Mutating a minibinder against a Spo0E family phosphatase

The target was an aspartyl-phosphate phosphatase Spo0E family protein from Paenibacillus.

Target sequence: MKNPSSPEAIQDQILILQMDLEELRSEMVRIGFEFGLRSKEVIEASQKLDIKINQHMTLKKQLHQCKKPTT

Starting binder: GPEQYAVLLMLASIDFFDMEEEKEIEKAVKKALKKLAKKYKKSKEAQKAIKIMKKNLKKVVKKITKAAKKGSFTEALQAVLDIVEKDLAAQ

All structures and effects described here were computed rather than measured, and real binding may differ.

The first mutant of the binder was Leu9Gln + Glu45Asp + Phe73Trp. Leu9 had rested on target Phe33 and Phe73 on target Met28 and Leu49, while Glu45 had no lasting contact. The predicted effect was neutral, and the starting binder remained the working design. Gln9 still met Phe33, and Trp73 additionally reached target Ser46 and Ile53, suggesting room for a larger ring but little reward for it.

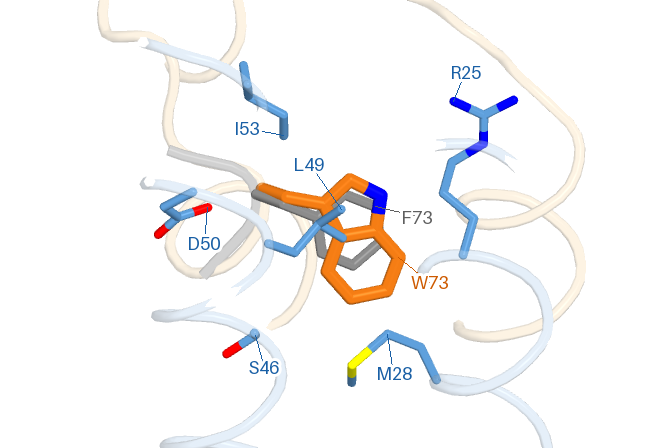
Phe73Trp near target Met28, Ser46, Leu49 and Ile53, with the old side chain gray, the new one orange and target residues blue. Dashes in these pictures mark polar contacts in a single prediction; the text counts only contacts that most of the models share.

Gln4Tyr + Ala68Gln + Thr74Glu changed two residues that grazed target Leu37 and Met57, respectively, and a threonine in helix 4 that hydrogen-bonded to target Ser46, Gln47 and Asp50. The predicted effect was strongly negative. Glu74 lost those bonds and placed its negative charge beside Asp50, the likeliest cause, since the other contacts were unchanged.

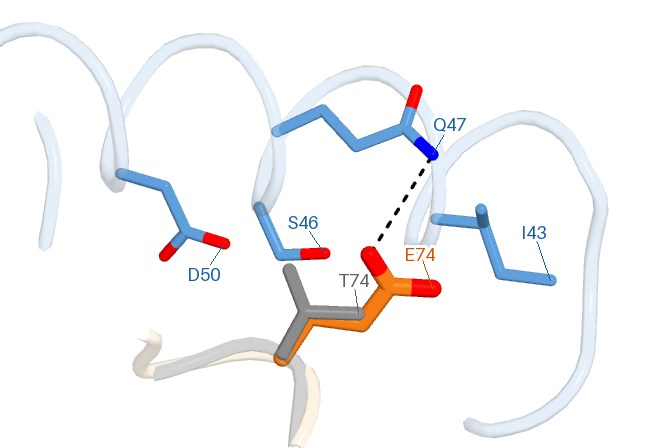
Thr74Glu with target Ser46, Gln47 and Asp50.

In Gln4Thr + Ala12Thr + Glu45Asp, the interface residues replaced were Gln4, brushing target Leu37, and Ala12, brushing target Arg25 and Val29. With a positive predicted effect, this became the working design. Thr12 settled against Val29 and binder Asp15 gained a salt bridge to Arg25, although binder Gln78 lost its hydrogen bond to the Leu37 backbone. The new contacts may have helped, but no mutation was tested alone.

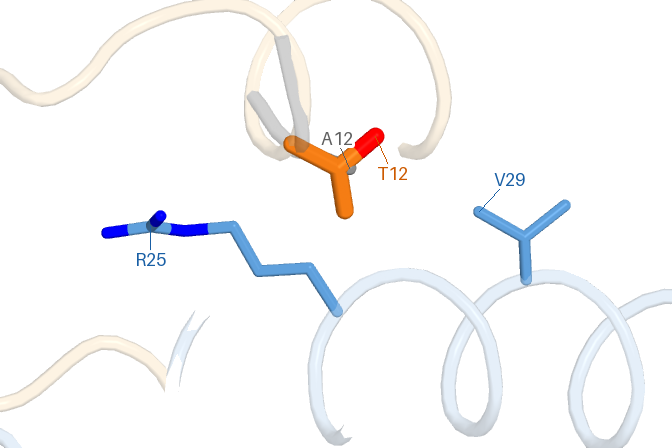
Ala12Thr with target Arg25 and Val29.

Leu8Gln + Leu9Val + Glu85Asp altered two helix 1 leucines, which together covered target Met28, Val29, Phe33 and Leu37, and a glutamate paired with target Arg38. The prediction was sharply negative. Asp85 kept the salt bridge, but Val9 lost contact, and Gln8 left Val29 while hydrogen-bonding to the Met28 backbone. A polar bond probably could not repay the lost hydrophobic packing.

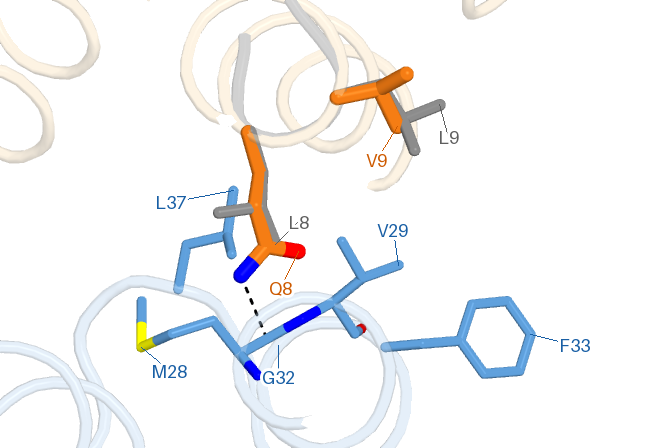
Leu8Gln and Leu9Val with target Met28, Val29, Phe33 and Leu37.

Next came Leu8Met + Phe17Tyr + Leu77Ser + Gln78Arg. Besides Leu8, it replaced Phe17, which lay on target Ile53; Leu77, which skimmed target Val42; and Gln78, which hydrogen-bonded to target Arg38. The predicted effect was negative. Tyr17 gained contacts, including a hydrogen bond to target Arg25, but Met8 missed target Val29, Ser77 lost contact and binder Ser72 released target Asp50. Arg78 also put a positive charge near Arg38, plausibly adding repulsion.

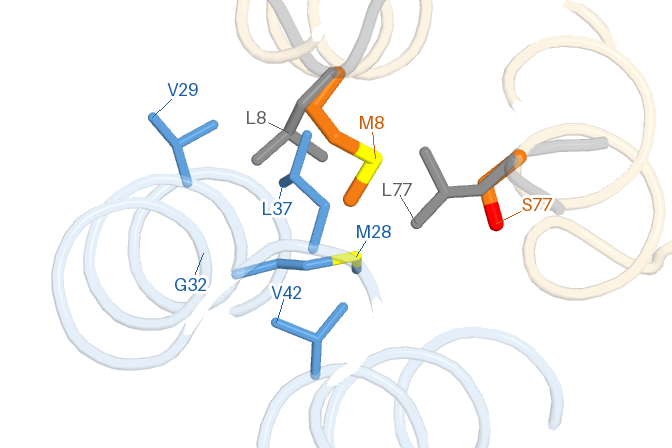
Leu8Met and Leu77Ser with target Met28, Val29, Leu37 and Val42.

Tyr5Asp + Thr12Tyr + Leu77Met + Glu85Lys replaced side chains touching target Gly32, Phe33 and Leu37 (Tyr5), Val29 (Thr12), Val42 (Leu77) and Arg38 (Glu85). A large negative effect was predicted. The binder could not be placed reliably, so the new contacts were unknown. A charge beside hydrophobic residues, crowding at position 12 and a lysine facing Arg38 were all possible causes.

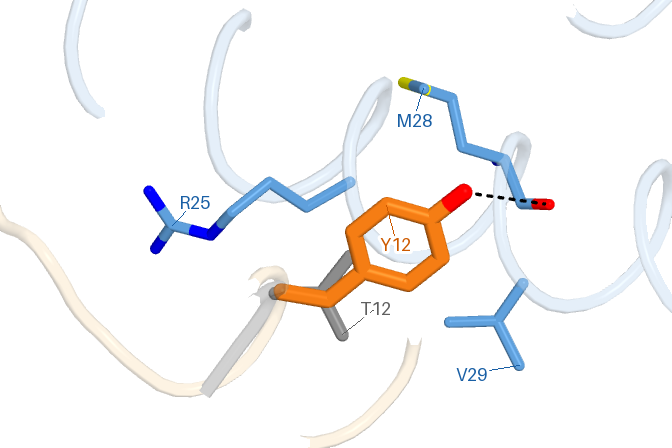
Thr12Tyr with target Arg25, Met28 and Val29.

In Thr4Gln + Tyr40Asn + Gln78Leu, Thr4 had grazed target Leu37, Tyr40 had no persistent partner, and Gln78 had bonded to target Arg38. The prediction came out negative. Gln4 lay closer against Leu37 and Leu78 met target Ile43, but leucine cannot accept a hydrogen bond from arginine, and that loss may have outweighed the added packing.

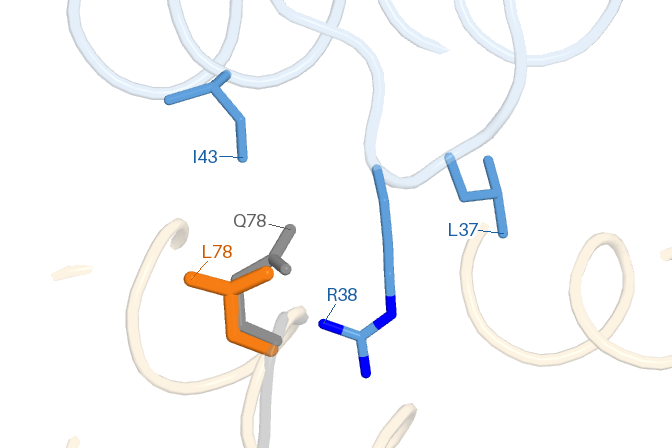
Gln78Leu with target Leu37, Arg38 and Ile43.

Leu8Arg + Phe73Leu + Leu81Ile + Asp82Ala involved Leu8 and Phe73, which flanked target Met28; Leu81, which lay against target Leu37 and Arg38; and Asp82, which formed a salt bridge with Arg38. The predicted effect was heavily negative. No dependable arrangement of the complex emerged. Forcing arginine into a hydrophobic patch while removing a salt bridge may have been responsible.

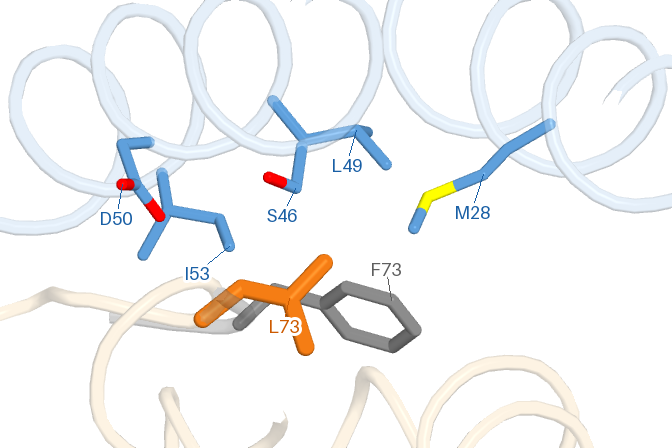
Phe73Leu with target Met28, Leu49 and Asp50.

Leu9Phe + Ser72Ala + Leu81Gly + Asp82Glu changed the residues meeting target Val29 and Phe33 (Leu9), Asp50 (Ser72), Leu37 (Leu81) and Arg38 (Leu81 and Asp82). Its predicted effect was strongly negative. Phe9 lost contact, and the other new residues only skimmed their partners, despite some added packing elsewhere. Alanine lacks serine's hydroxyl, glycine offers no side chain and can weaken a helix, and the longer Glu82 apparently fitted Arg38 poorly.

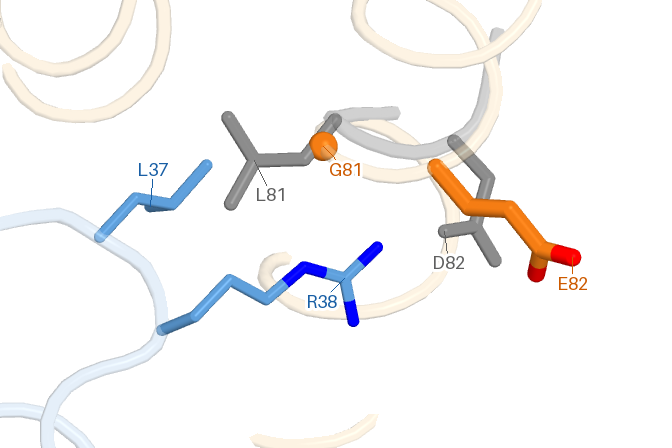
Leu81Gly and Asp82Glu with target Leu37 and Arg38.

Tyr5Phe + Phe17Gln + Glu85Ser replaced the aromatic residues on target Phe33 and Ile53 and the glutamate paired with target Arg38. The prediction showed little change. Phe5 shifted to target Val29 and Phe33, while Gln17 kept Ile53, reached target Leu21 and His56, and hydrogen-bonded to target Arg25. Ser85 lost the salt bridge, but the binder's Leu81 backbone bonded to Arg38, so gains may have offset losses.

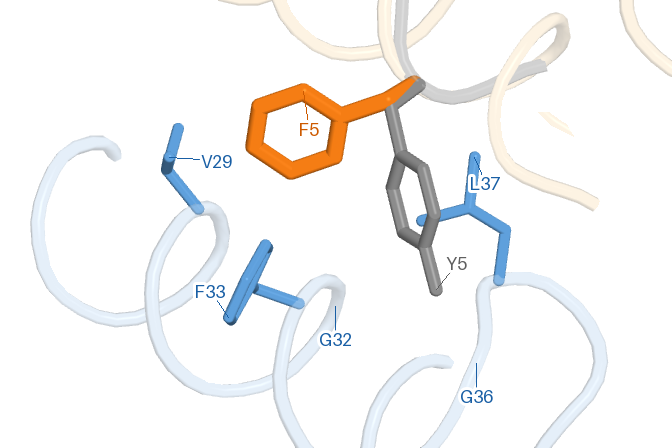
Tyr5Phe with target Val29, Gly32, Phe33 and Leu37.

Tyr5Phe + Leu9Gln + Ser72Glu + Phe73Leu altered the helix 1 pair on target Phe33, the serine bonded to target Asp50, and the ring on target Met28 and Leu49. Here the predicted effect was negative. Leu73 preserved the ring's contacts, but Gln9 only brushed target Val29 and Glu72 lost the bond to Asp50. Since the first two mutations had appeared in neutral mutants, an acid near Asp50 was a reasonable suspect.

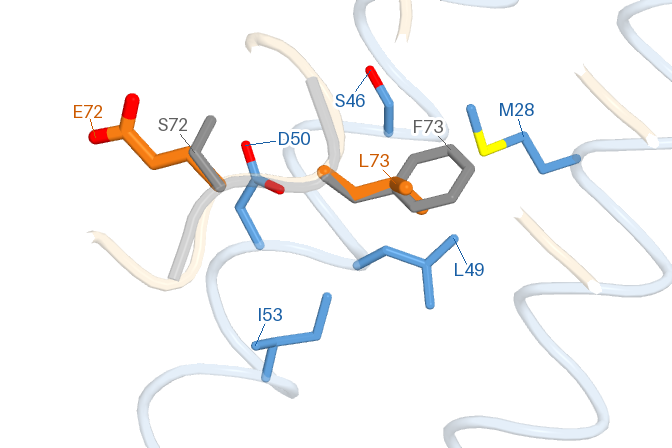
Phe73Leu and Ser72Glu with target Met28, Leu49 and Asp50.

Thr4Gln + Ala6Pro + Thr12Ala restored the starting residues beside target Leu37 and Val29 and changed an alanine without a regular partner. The predicted effect was roughly neutral. Ala12 only grazed Val29, binder Leu9 left it, and binder Tyr5 left target Gly32. The threonines thus seemed dispensable, unless Pro6 compensated.

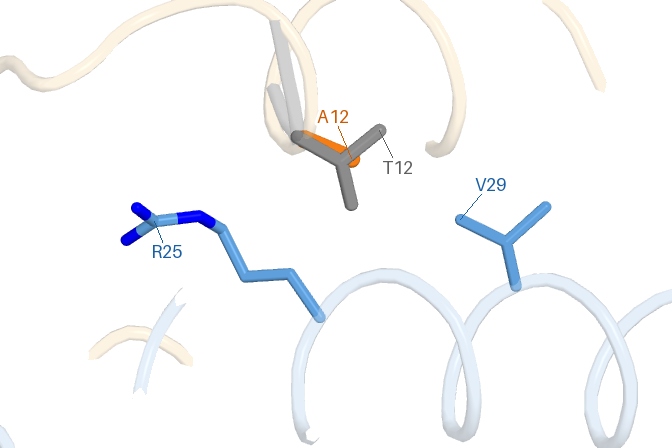
Thr12Ala with target Arg25 and Val29.

In Glu3Pro + Tyr5Gln + Phe16Met + Lys86Ala, only Tyr5 had consistently touched the target, at Gly32, Phe33 and Leu37. The prediction was positive, and this mutant became the working design. Gln5 retained only Phe33, binder Leu9 left target Val29, and binder Asp15 lost its salt bridge to target Arg25. The contacts did not explain the gain.

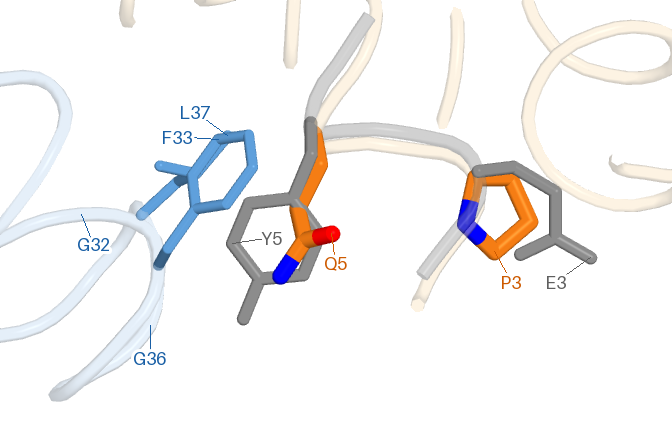
Tyr5Gln and Glu3Pro with target Gly32, Phe33 and Leu37.

Leu9Ser + Leu77Met + Gln78Leu + Leu81Asn changed the leucine on target Phe33 and three helix 4 residues around target Leu37, Arg38 and Val42. The predicted effect proved strongly negative. Met77 fitted against Leu37, Val42 and target Ser46, but Ser9 left Phe33, Leu78 lost the hydrogen bond to Arg38, and Asn81 held only Leu37. A looser hold on Arg38 and Phe33 probably outweighed the methionine's contacts.

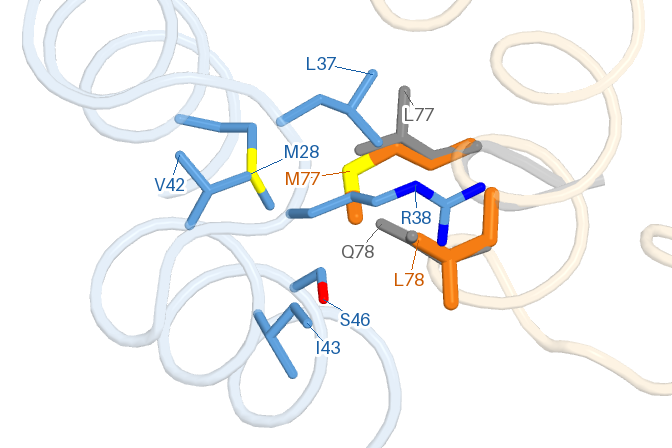
Leu77Met and Gln78Leu with target Leu37, Arg38, Val42 and Ser46.

Gln5Leu + Thr12Ile + Gln78Trp put larger or more hydrophobic groups where polar residues had met target Phe33, Val29 and Arg38, respectively. The predicted effect was large and negative. Leu5 moved to target Gly32 and Leu37, Ile12 merely brushed target Arg25, and binder Leu9 traded Phe33 for Val29. Trp78 lay against Arg38 and target Ile43 without the hydrogen bond, again suggesting that packing could not replace it.

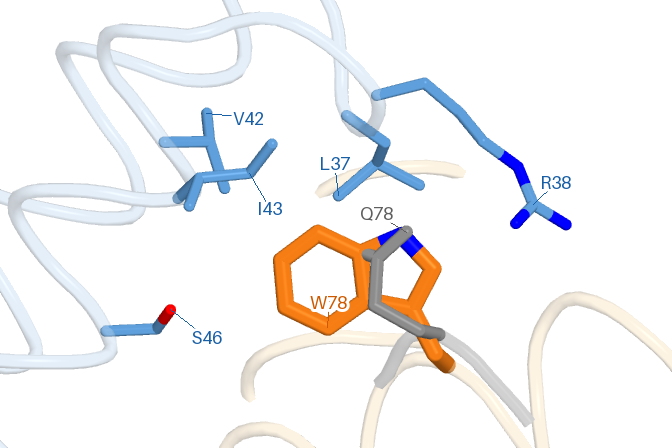
Gln78Trp with target Leu37, Arg38 and Ile43.

Gly1Ser + Ala6Pro + Glu26Lys + Ala49Ile changed only residues without sustained target contact. A positive predicted effect made this the working design. The new residues also stayed off the target, but binder Gln5 gained a hydrogen bond to the backbone of target Gly32. Any benefit was presumably indirect, perhaps through the binder's fold or the placement of helix 1.

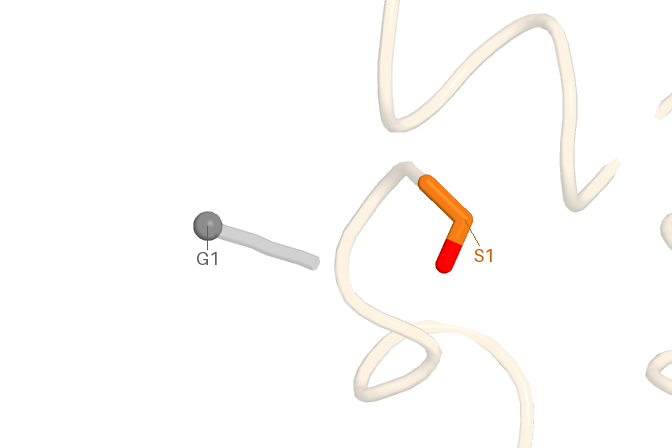
Gly1Ser, with the old binder laid onto the new pose and no target residue close enough to draw.

That mutant was the best overall, with a confidently modelled interface and a large predicted gain over the start. It carried Gly1Ser + Glu3Pro + Gln4Thr + Tyr5Gln + Ala6Pro + Ala12Thr + Phe16Met + Glu26Lys + Glu45Asp + Ala49Ile + Lys86Ala.

Final binder: SPPTQPVLLMLTSIDMFDMEEEKEIKKAVKKALKKLAKKYKKSKDAQKIIKIMKKNLKKVVKKITKAAKKGSFTEALQAVLDIVEADLAAQ

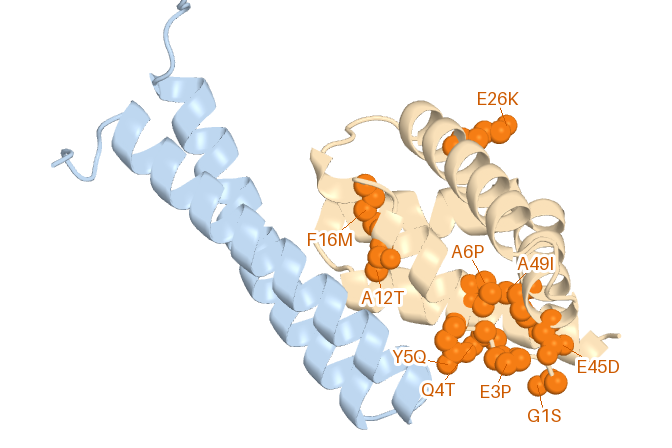
The final complex, with the target pale blue, the binder pale orange and side chains differing from the start as orange spheres.

Although mutations always came in groups, the predictions favored a consistent pattern. On the hydrophobic patch of target Met28, Val29, Phe33 and Leu37, they favored binder Leu8 and Leu9, with glutamine at position 5 and a small residue at 12. Around target Ser46 and Asp50, they favored the hydroxyls of binder Ser72 and Thr74, with an aromatic residue at 73 against target Met28 and Leu49. Target Arg38 was best served by binder Gln78 for hydrogen bonding, Leu81 for packing and Asp82 for charge, while the Glu85 salt bridge seemed more expendable. Binder Phe17 on target Ile53 and Met57, Asp18 paired with target Lys60, and the Gly71 backbone bonded to target Asn54 completed the interface. The predictions disfavored acids near Asp50, bases near Arg38, polar residues at binder position 8, and trading Gln78's hydrogen bond for hydrophobic bulk.